# Substitutions in an antibody Fv against a Bacteroidales thiol:disulfide interchange protein

The target is a thiol:disulfide interchange protein from Bacteroidales.

Target sequence: MTQVPEAAELLRRFKEAQANSAGIKISPIKTEKLLKEGTQFPDFTATDLDGRKWSNADVKGKVMVLNIWYTGCSPCRAEMSELSTWKDEMPEVMFFSSTYESAEIARPVIESQKFNWIPLVNNSSFIKYVGNNGYPLTAVIDKNGIIVMVEYGTSASKREALKQKIKSLVTH

Starting Fv, with the heavy chain (HC) and light chain (LC) each numbered sequentially: VH: EVQLQQSGAELVRPGALVKLSCKASGFSFNDPAMHWVKQRPEQGLEWIGRINLYTGDTIYDPKFQGKASITADTSSNTAYLQLSSLTSEDTAVYYCARRSYDLASYELAYWGQGTSVTVSS VL: DIQMTQSPASLSVSVGETVTITCRASENIYSDLAWYQQKQGKSPQLLVYAARNLMDGVPSRFSGSGSGTQYSLKINSLQSEDFGNYYCQHNFPTRGGTFGGGTKLEIK

Co-folded model of the target and the binder:
Amino acid sequence: MTQVPEAAELLRRFKEAQANSAGIKISPIKTEKLLKEGTQFPDFTATDLDGRKWSNADVKGKVMVLNIWYTGCSPCRAEMSELSTWKDEMPEVMFFSSTYESAEIARPVIESQKFNWIPLVNNSSFIKYVGNNGYPLTAVIDKNGIIVMVEYGTSASKREALKQKIKSLVTH
Amino acid sequence: EVQLQQSGAELVRPGALVKLSCKASGFSFNDPAMHWVKQRPEQGLEWIGRINLYTGDTIYDPKFQGKASITADTSSNTAYLQLSSLTSEDTAVYYCARRSYDLASYELAYWGQGTSVTVSS
Amino acid sequence: DIQMTQSPASLSVSVGETVTITCRASENIYSDLAWYQQKQGKSPQLLVYAARNLMDGVPSRFSGSGSGTQYSLKINSLQSEDFGNYYCQHNFPTRGGTFGGGTKLEIK
């Protein structure tokens, strides 16, 4: 018996397929579209739920953690309460969540889950970092802007490894 | 630096309507939200709601739904708080406030001087 | 919505004493808590953000602590300028803050 994917995962798949097929004028695929450990995190500008703008300048000299999600991702929602505790434990870290969805779509989930990371919305520019690897994507960026860990999907062991990596960056 | 200048004191009758203003100077282009807070005499602080000065989008505390209407004029960097069907419970000082851009956080670091509203017959 | 219970409602103490003001949240707020000072006739001033971090210019005799549902503001060696009202507030990215009921700190 075949399970039907959640509606938001279907929308994600549709948007990825549409972007790929709509690229009739295909530029050479840049191999650096995915996040690669050991490289500089790309420049960005993004807007949060309240309309506040964020960029690389806001994270300069700080550890940054990025979680890319969408409302239809059950594993994303299931981990949000645990991720919120990381902000309490490591207050000097800049924790961002990001979805391609609008503020109207994302806000009810963030409020119901009490997810306290900085909630970037309407951010389709980060979709390419997920590629075909699925959600959530979690990336850890050190104080020099270097990507030190990229994790796709989530599990208790993956979250433990991410958390230990982040802690190692803030202590030394 | 962000500074918030509020309109002057208001003496109004029950059942009337009042519209207060808050003008931002030194406005941070990156953080468009303006918050409103109520403080009744000798009492604590109550968050009313906030507006995005650029889009006009608002969020209200449920307690103030139907009582308060927050609007903005983006050309003048001014937010407004309109209070309707005034009663003695609306007698208070009303503050506008904004979050600190530098803290990357949600705390209200910048406050206007407050506007006193007195509802009396 | 989150309820914030602040205690005590008032304190009468002498200069040089140490006081602790407490806020309890109805659920875990993950250190998303601010402390404000408000002197008579003045606007509130932010003292502490993210439960523990002092704003620039705030004397080191102030300290914030706590986690989960229980938070405290401690003032060591009170000075005459410390008397006034104190408020905690829970802040959240998508909703406005919920304030505690306040603590009036008076000179004995």
């Amino acid at each position: 018996m075949t399970q039907v994917p959640e509606a938001a995962e279907l929308l994600r798949r549709f948007k990825e397929a549409q972007a790929n097929s709509a690229g009739i004028k295909i530029s050479p695929i840049k191999t650096e579209k995915l996040l690669k450990e050991g490289t500089q995190f790309p420049d960005f500008t993004a807007t949060d739920l309240d309309g506040r703008k964020w960029s690389n300048a806001d994270v300069k000299g700080k550890v940054m953690v990025l979680n890319i999600w969408y409302t239809g991702c059950s594993p994303c929602r299931a981990e949000m309460s645990e991720l919120s505790t990381w902000k309490d434990e490591m207050p000097e870290v800049m924790f961002f969540s990001s979805t391609y969805e609008s503020a109207e779509i994302a806000r009810p989930v963030i409020e119901s889950q009490k997810f306290n990371w900085i909630p970037l919305v309407n951010n389709s520019s980060f979709i390419k970092y997920v590629g075909n690897n699925g959600y959530p994507l979690t990336a850890v960026i050190d104080k020099n802007g270097i990507i030190v860990m990229v994790e796709y999907g989530t599990s208790a062991s993956k979250r433990e490894a991410l958390k230990q990596k982040i802690k190692s960056l803030v202590t030394h | 630096e962000v500074q918030l200048q509020q309109s002057g004191a208001e003496l109004v009758r029950p059942g009337a309507l009042v519209k207060l203003s808050c003008k931002a100077s030194g406005f941070s282009f990156n953080d468009p939200a303006m918050h409103w807070v109520k403080q009744r005499p000798e009492q604590g602080l109550e968050w009313i709601g906030r507006i995005n000065l650029y889009t006009g989008d608002t969020i209200y505390d449920p307690k103030f739904q139907g009582k308060a209407s927050i609007t903005a004029d983006t050309s003048s960097n001014t937010a407004y708080l309109q209070l309707s069907s005034l009663t003695s419970e609306d007698t208070a000082v009303y503050y506008c406030a904004r979050r600190s851009y530098d803290l990357a956080s949600y705390e209200l670091a910048y406050w206007g001087q407050g506007t006193s509203v007195t509802v009396s017959s | 919505d989150i309820q914030m219970t602040q205690s005590p409602a008032s304190l009468s103490v002498s200069v040089g004493e140490t006081v602790t003001i407490t806020c309890r949240a109805s659920e875990n707020i993950y250190s998303d808590l601010a402390w404000y000072q408000q002197k008579q006739g003045k606007s509130p001033q932010l003292l502490v953000y993210a439960a523990r971090n002092l704003m620039d210019g705030v004397p080191s005799r102030f300290s914030g602590s706590g986690s989960g549902t229980q938070y405290s503001l401690k003032i060591n060696s009170l000075q005459s300028e410390d008397f006034g009202n104190y408020y905690c507030q829970h802040n959240f990215p998508t909703r406005g803050g919920t304030f505690g009921g306040g603590t009036k700190l008076e000179i004995k």

All structures and binding outcomes here are computed predictions, and none has been measured at the bench.

## Round 1: LC P93V

LC P93V is predicted to strengthen binding, and the variant becomes the current lead. The proline, in CDR-L3, rests against target N116 and P119. Valine keeps P119 but exchanges the polar N116 for L49. A small branched hydrocarbon suits a surface made of leucine and proline, so a better nonpolar match is a plausible cause, although releasing proline's hold on the backbone could also contribute.

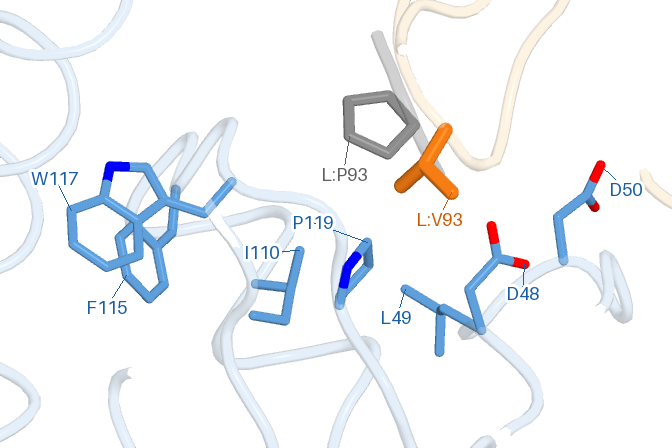
LC P93V near target L49, I110, F115 and P119, with the old side chain gray, the new one orange and target residues blue. Each close-up shows one of several predicted models, with close polar atoms joined by dashes; a bond that most other predictions lack is treated as absent in the text.

## Round 2: LC S31A

LC S31A is predicted to be tolerated, with no real change, so the current lead keeps serine. This CDR-L1 residue lies against target D88 and hydrogen-bonds to it. Alanine preserves the packing without the hydroxyl, which suggests that the hydrogen bond adds little on balance.

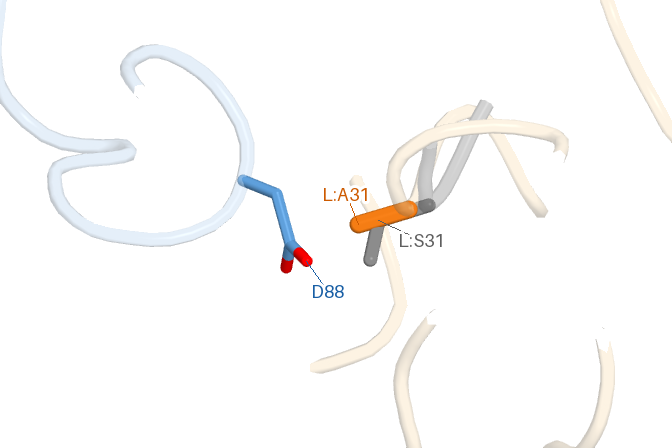
LC S31A beside target D88.

## Round 3: LC F92M

With LC F92M the modelled interface deteriorates, and the substitution is dropped. The CDR-L3 phenylalanine spreads across target I110, E111, K114, F115 and N116, whereas methionine only grazes K114 and F115. A thin, flexible chain apparently cannot cover this patch as a flat ring does. A hydrogen bond appears elsewhere, from HC Y106 to target D48, without making up the difference.

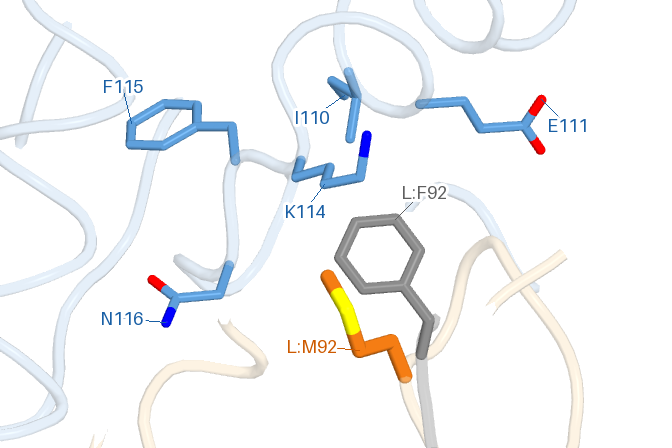
LC F92M with target I110, E111, K114, F115 and N116.

## Round 4: HC N30D

HC N30D is expected to hurt, so asparagine stays. At this CDR-H1 position both residues lie against target K53 and share a main-chain hydrogen bond with it, and the new carboxylate forms no salt bridge to the lysine. Farther away, LC E27 loses its packing against target K114, while HC Y106 gains the bond to target D48. The local contacts do not explain the loss.

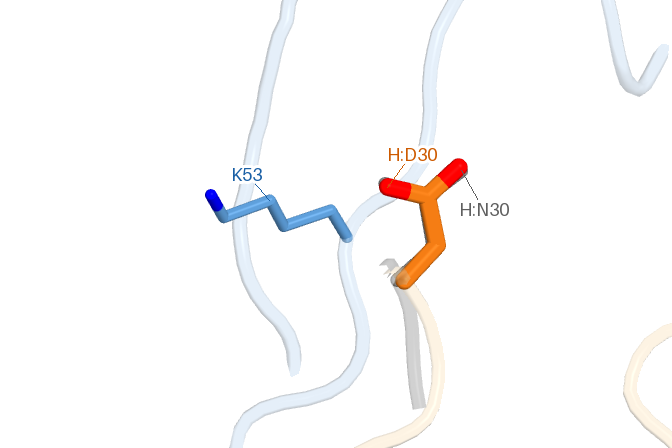
HC N30D next to target K53.

## Round 5: LC F92L

LC F92L gives a predicted loss and is set aside. Of the phenylalanine's broad footprint between target I110 and N116, leucine retains just a glancing contact with K114. HC D31 also ends up near the like-charged target D50. Since methionine and leucine both fall short, hydrophobicity alone seems insufficient here, and the ring's size and shape probably matter.

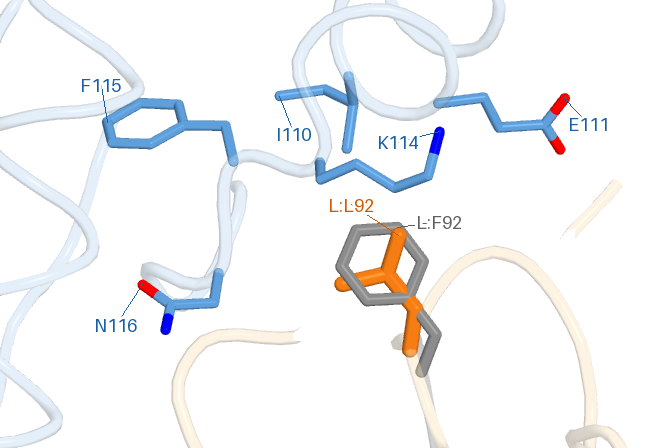
LC F92L with target I110, E111, K114, F115 and N116.

## Round 6: LC D32I

LC D32I is predicted to be severely damaging, and the current lead stands. The CDR-L1 aspartate sits against target N116 and hydrogen-bonds to it, and in the starting model it also pairs with target K87. With isoleucine, the Fv cannot be placed reliably on the target, so there are no new contacts to inspect. The likely problem is a branched hydrocarbon where the target offers polar partners.

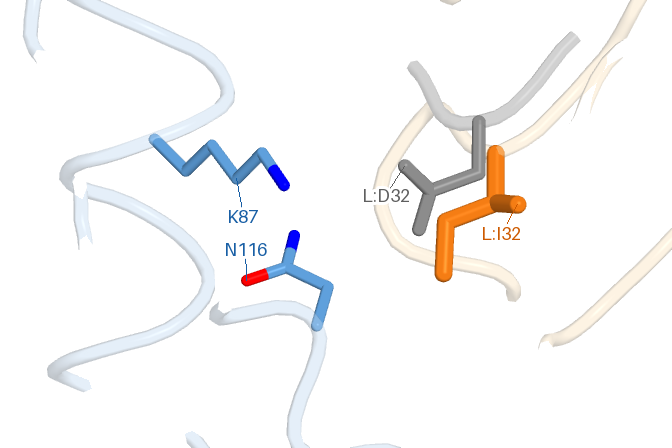
LC D32I alongside target K87 and N116.

## Round 7: HC D31N

HC D31N leaves predicted binding essentially unchanged and is not adopted. The aspartate, in CDR-H1, leans on target R52 and forms a salt bridge with it, while asparagine merely brushes the arginine. Elsewhere, HC R50 loses its packing against target D50 and HC Y106 bonds to target D48. Either the salt bridge is worth little or the other shifts offset its removal.

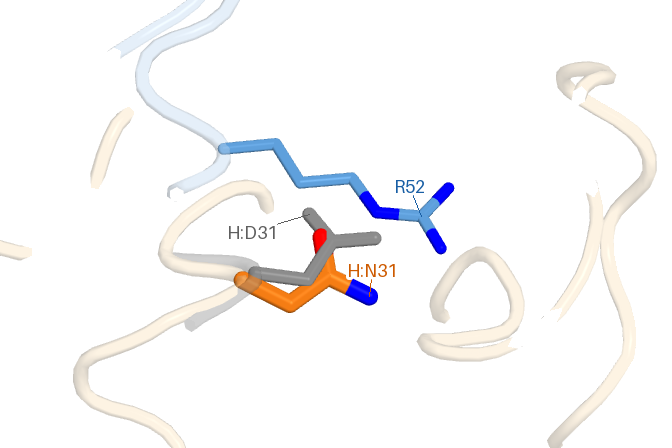
HC D31N beside target R52.

## Round 8: HC L103I

The prediction for HC L103I is neutral, so leucine remains. Both residues link CDR-H3 to target R52 through a hydrogen bond involving the backbone, which should be fairly indifferent to how the side chain branches. An added contact between HC I59 and target R107 brings no evident benefit.

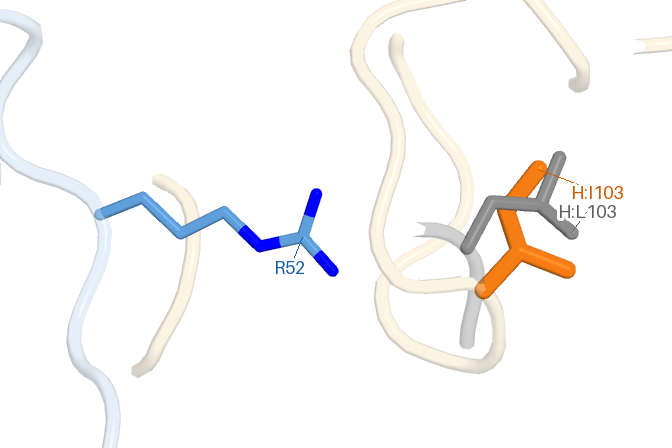
HC L103I near target R52.

## Round 9: HC D31P

HC D31P produces a large predicted loss and is discarded. The current lead has aspartate packed and charge-paired with target R52, but the proline variant yields no trustworthy binding arrangement. Asparagine gives up the same charge without penalty, so the more likely culprit is proline itself, which restricts the backbone, lacks an amide hydrogen and may distort CDR-H1.

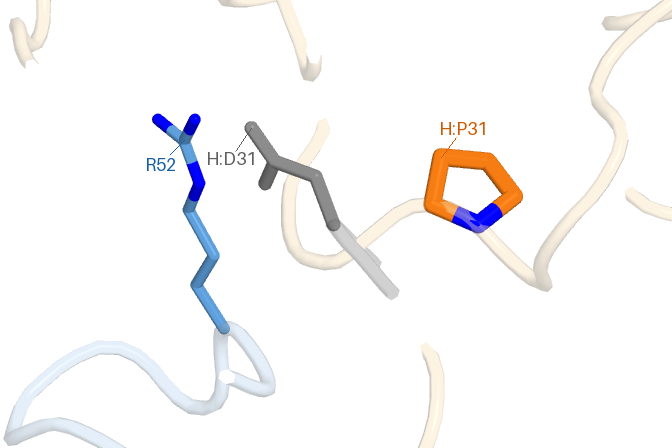
HC D31P laid onto the earlier design's pose, with target R52.

## Round 10: HC S105R

HC S105R is predicted to be advantageous and joins LC P93V in the current lead. The CDR-H3 serine hardly reaches target R52. With arginine, the position makes a backbone-mediated hydrogen bond to R52, and neighbouring HC Y106 bonds to target D48.

The new positive charge lies near target K87, so simple charge complementarity is an unlikely explanation. Better seating of the loop seems more plausible. The HC Y106 bond cannot take the credit alone, since it also appears in variants that fare the same or worse.

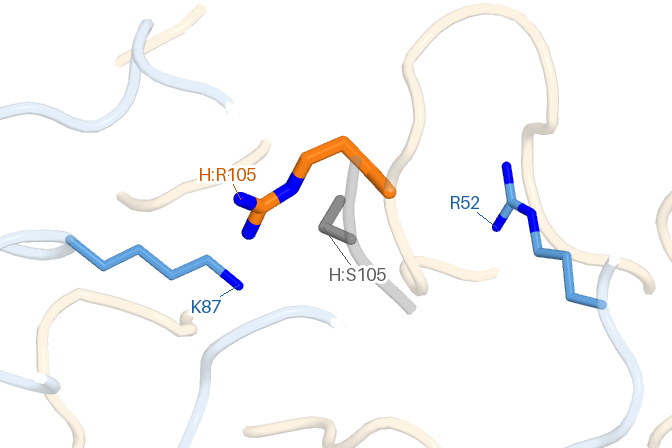
HC S105R with target R52 and K87.

## Round 11: HC D31Y

HC D31Y is predicted to weaken binding, and aspartate is retained. Tyrosine still lies against target R52 but cannot form the salt bridge. Packing is added between HC P32 and target R52, HC R105 and target K87, and LC D32 and target N116. However, HC S100 and R105 lose their hydrogen bonds to target R52, as does HC Y106 to target D48. Given that neutral asparagine is tolerated, the ring's bulk probably unsettles this polar network.

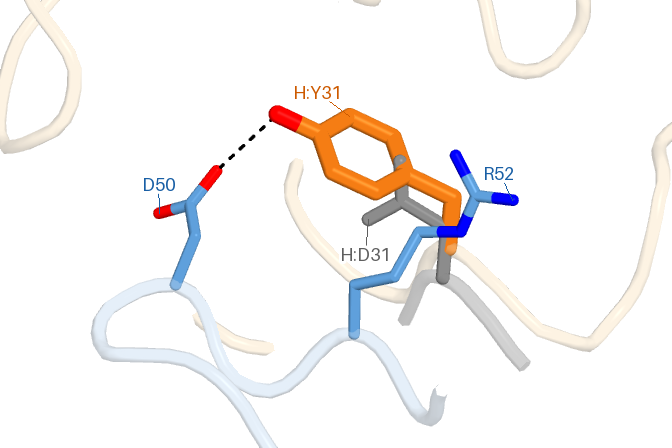
HC D31Y near target D50 and R52.

## Round 12: HC Y106K

The modelled interface deteriorates sharply with HC Y106K, which goes no further. In the current lead this CDR-H3 tyrosine hydrogen-bonds to target D48, whereas the lysine variant gives no dependable model of the complex. Lysine could in principle pair with an aspartate, but target R52 and K87 are also in the vicinity. Repulsion, loss of the aromatic ring or both may be responsible.

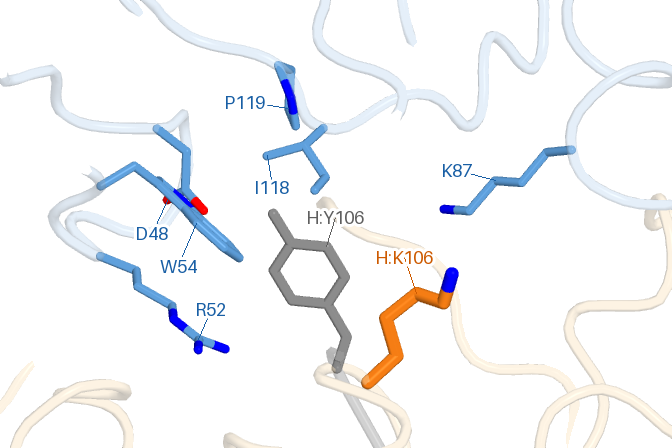
HC Y106K among target D48, R52, W54, K87, I118 and P119.

## Round 13: HC S100Y

HC S100Y is expected to hurt badly, so the current lead is unchanged. With serine, this CDR-H3 position has a backbone-mediated hydrogen bond to target R52, which dwindles to a faint contact with tyrosine. The bond from HC Y106 to target D48 disappears, along with HC N30's packing against target K53. New contacts from HC P32 to target R52 and HC A104 to target I118 do not compensate. Such scattered changes suggest that the loop shifts to accommodate the ring.

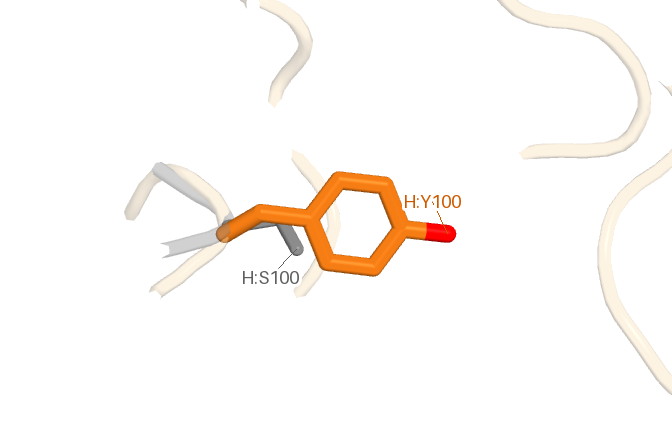
HC S100Y, with no target residue close enough to be drawn.

## Round 14: LC S31F

LC S31F is predicted to weaken binding greatly and is not kept. Serine fits against target D88 and hydrogen-bonds to it, but with phenylalanine no convincing placement of the Fv emerges. Alanine indicates that the hydroxyl is dispensable, so the trouble is probably a large nonpolar ring crowding the carboxylate.

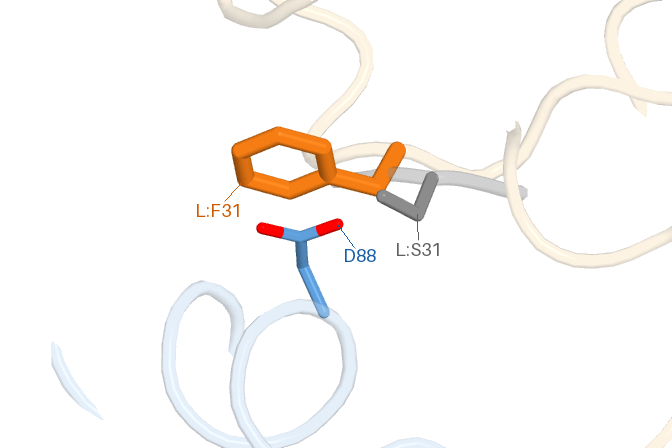
LC S31F beside target D88.

## Round 15: LC E27D

LC E27D brings a predicted gain and is carried forward with LC P93V and HC S105R. At this CDR-L1 position, either acid rests against target K114 and forms a salt bridge with it, so the contacts do not account for the difference. The shorter aspartate might sacrifice less flexibility on pairing, but that is conjecture.

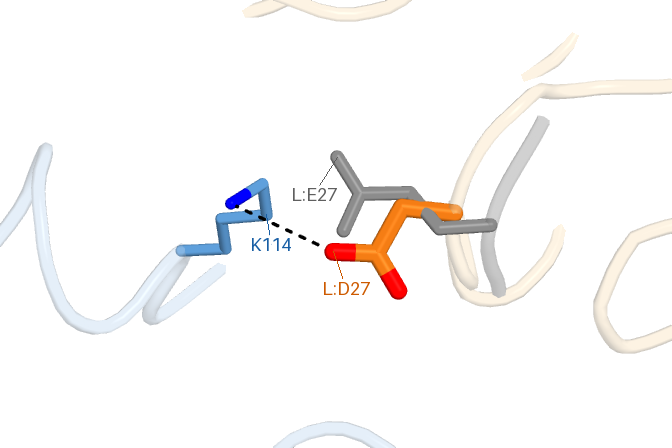
LC E27D next to target K114.

## Round 16: HC S100D

For HC S100D the predicted loss is large, and serine stays. In the current lead the serine only skims target R52, and aspartate does the same. HC Y106 loses its bond to target D48, although an unfavourable approach of HC R99 to target R52 also goes away. With tyrosine and aspartate both costly despite so little direct contact, serine may be needed to maintain the shape of CDR-H3.

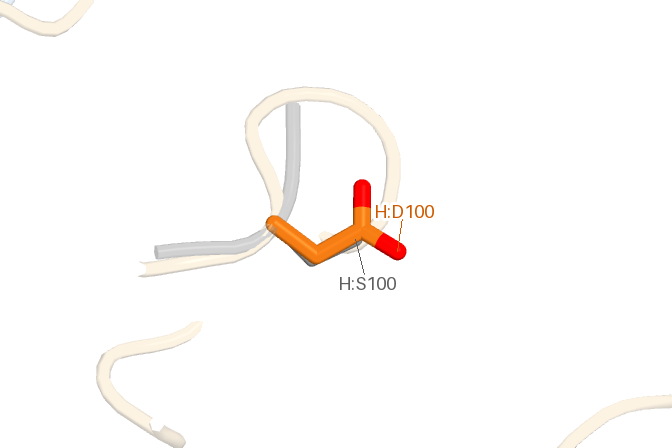
HC S100D, with no target residue near enough to show.

## Round 17: HC E107A

HC E107A is predicted to be highly damaging and is rejected. This CDR-H3 glutamate has no persistent contact with the target, yet the alanine variant cannot be positioned with any certainty. Interface contacts offer no explanation. The acid may support the loop from within the antibody or balance its positive charges.

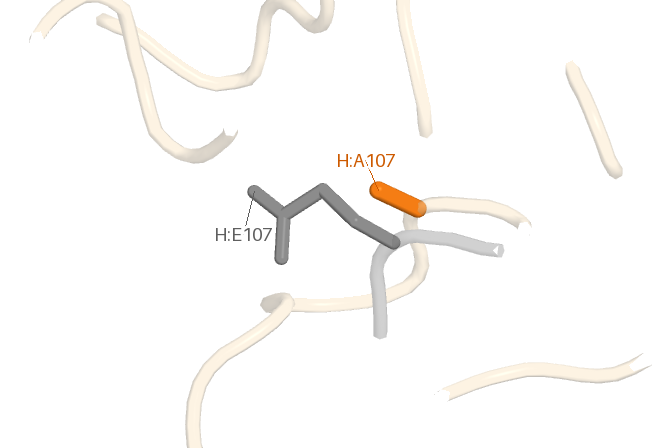
HC E107A, with no target residue within drawing range.

## The final design: LC P93V + HC S105R + LC E27D

The best design overall is the lead from round 15. Together its substitutions give a large predicted gain over the start, although confidence in the modelled interface is only moderate.

Final sequence: VH: EVQLQQSGAELVRPGALVKLSCKASGFSFNDPAMHWVKQRPEQGLEWIGRINLYTGDTIYDPKFQGKASITADTSSNTAYLQLSSLTSEDTAVYYCARRSYDLARYELAYWGQGTSVTVSS VL: DIQMTQSPASLSVSVGETVTITCRASDNIYSDLAWYQQKQGKSPQLLVYAARNLMDGVPSRFSGSGSGTQYSLKINSLQSEDFGNYYCQHNFVTRGGTFGGGTKLEIK

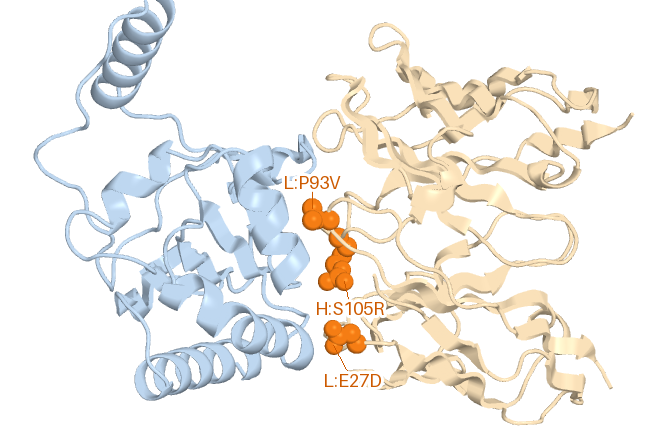
The whole final complex, with the target pale blue, the binder pale orange and the side chains of LC P93V + HC S105R + LC E27D as orange spheres.

## What this target wants from a binder

In CDR-L3, the predictions favor phenylalanine at LC 92, covering target I110, F115 and N116, and valine over proline at LC 93, against target P119. Around this patch they favor complementary charges: aspartate at LC 27 for target K114, and aspartate at LC 32 for target K87. Target D88 pairs with LC R52, a position left untested, and appears to need a small neighbour at LC 31, either serine or alanine.

The heavy chain mainly engages the target's stretch from D48 to W54. Here the models prefer asparagine at HC 30 beside target K53, aspartate or asparagine at HC 31 beside target R52, arginine at HC 105, and tyrosine at HC 106 to meet target D48 and W54. HC R50 and R99 form salt bridges with target D50, and HC A104 lies against target W54 and M94, though no round probes these positions. HC 103 accepts leucine or isoleucine.

The predictions argue against aliphatic replacements for LC F92 or LC D32, large rings at LC 31 or HC 31, and proline at HC 31. They also caution against adding a charge merely because an opposite one is nearby, as with HC N30D and HC Y106K. Finally, they favor keeping HC S100 and E107, which make little or no direct contact but may hold CDR-H3 in the shape this target requires.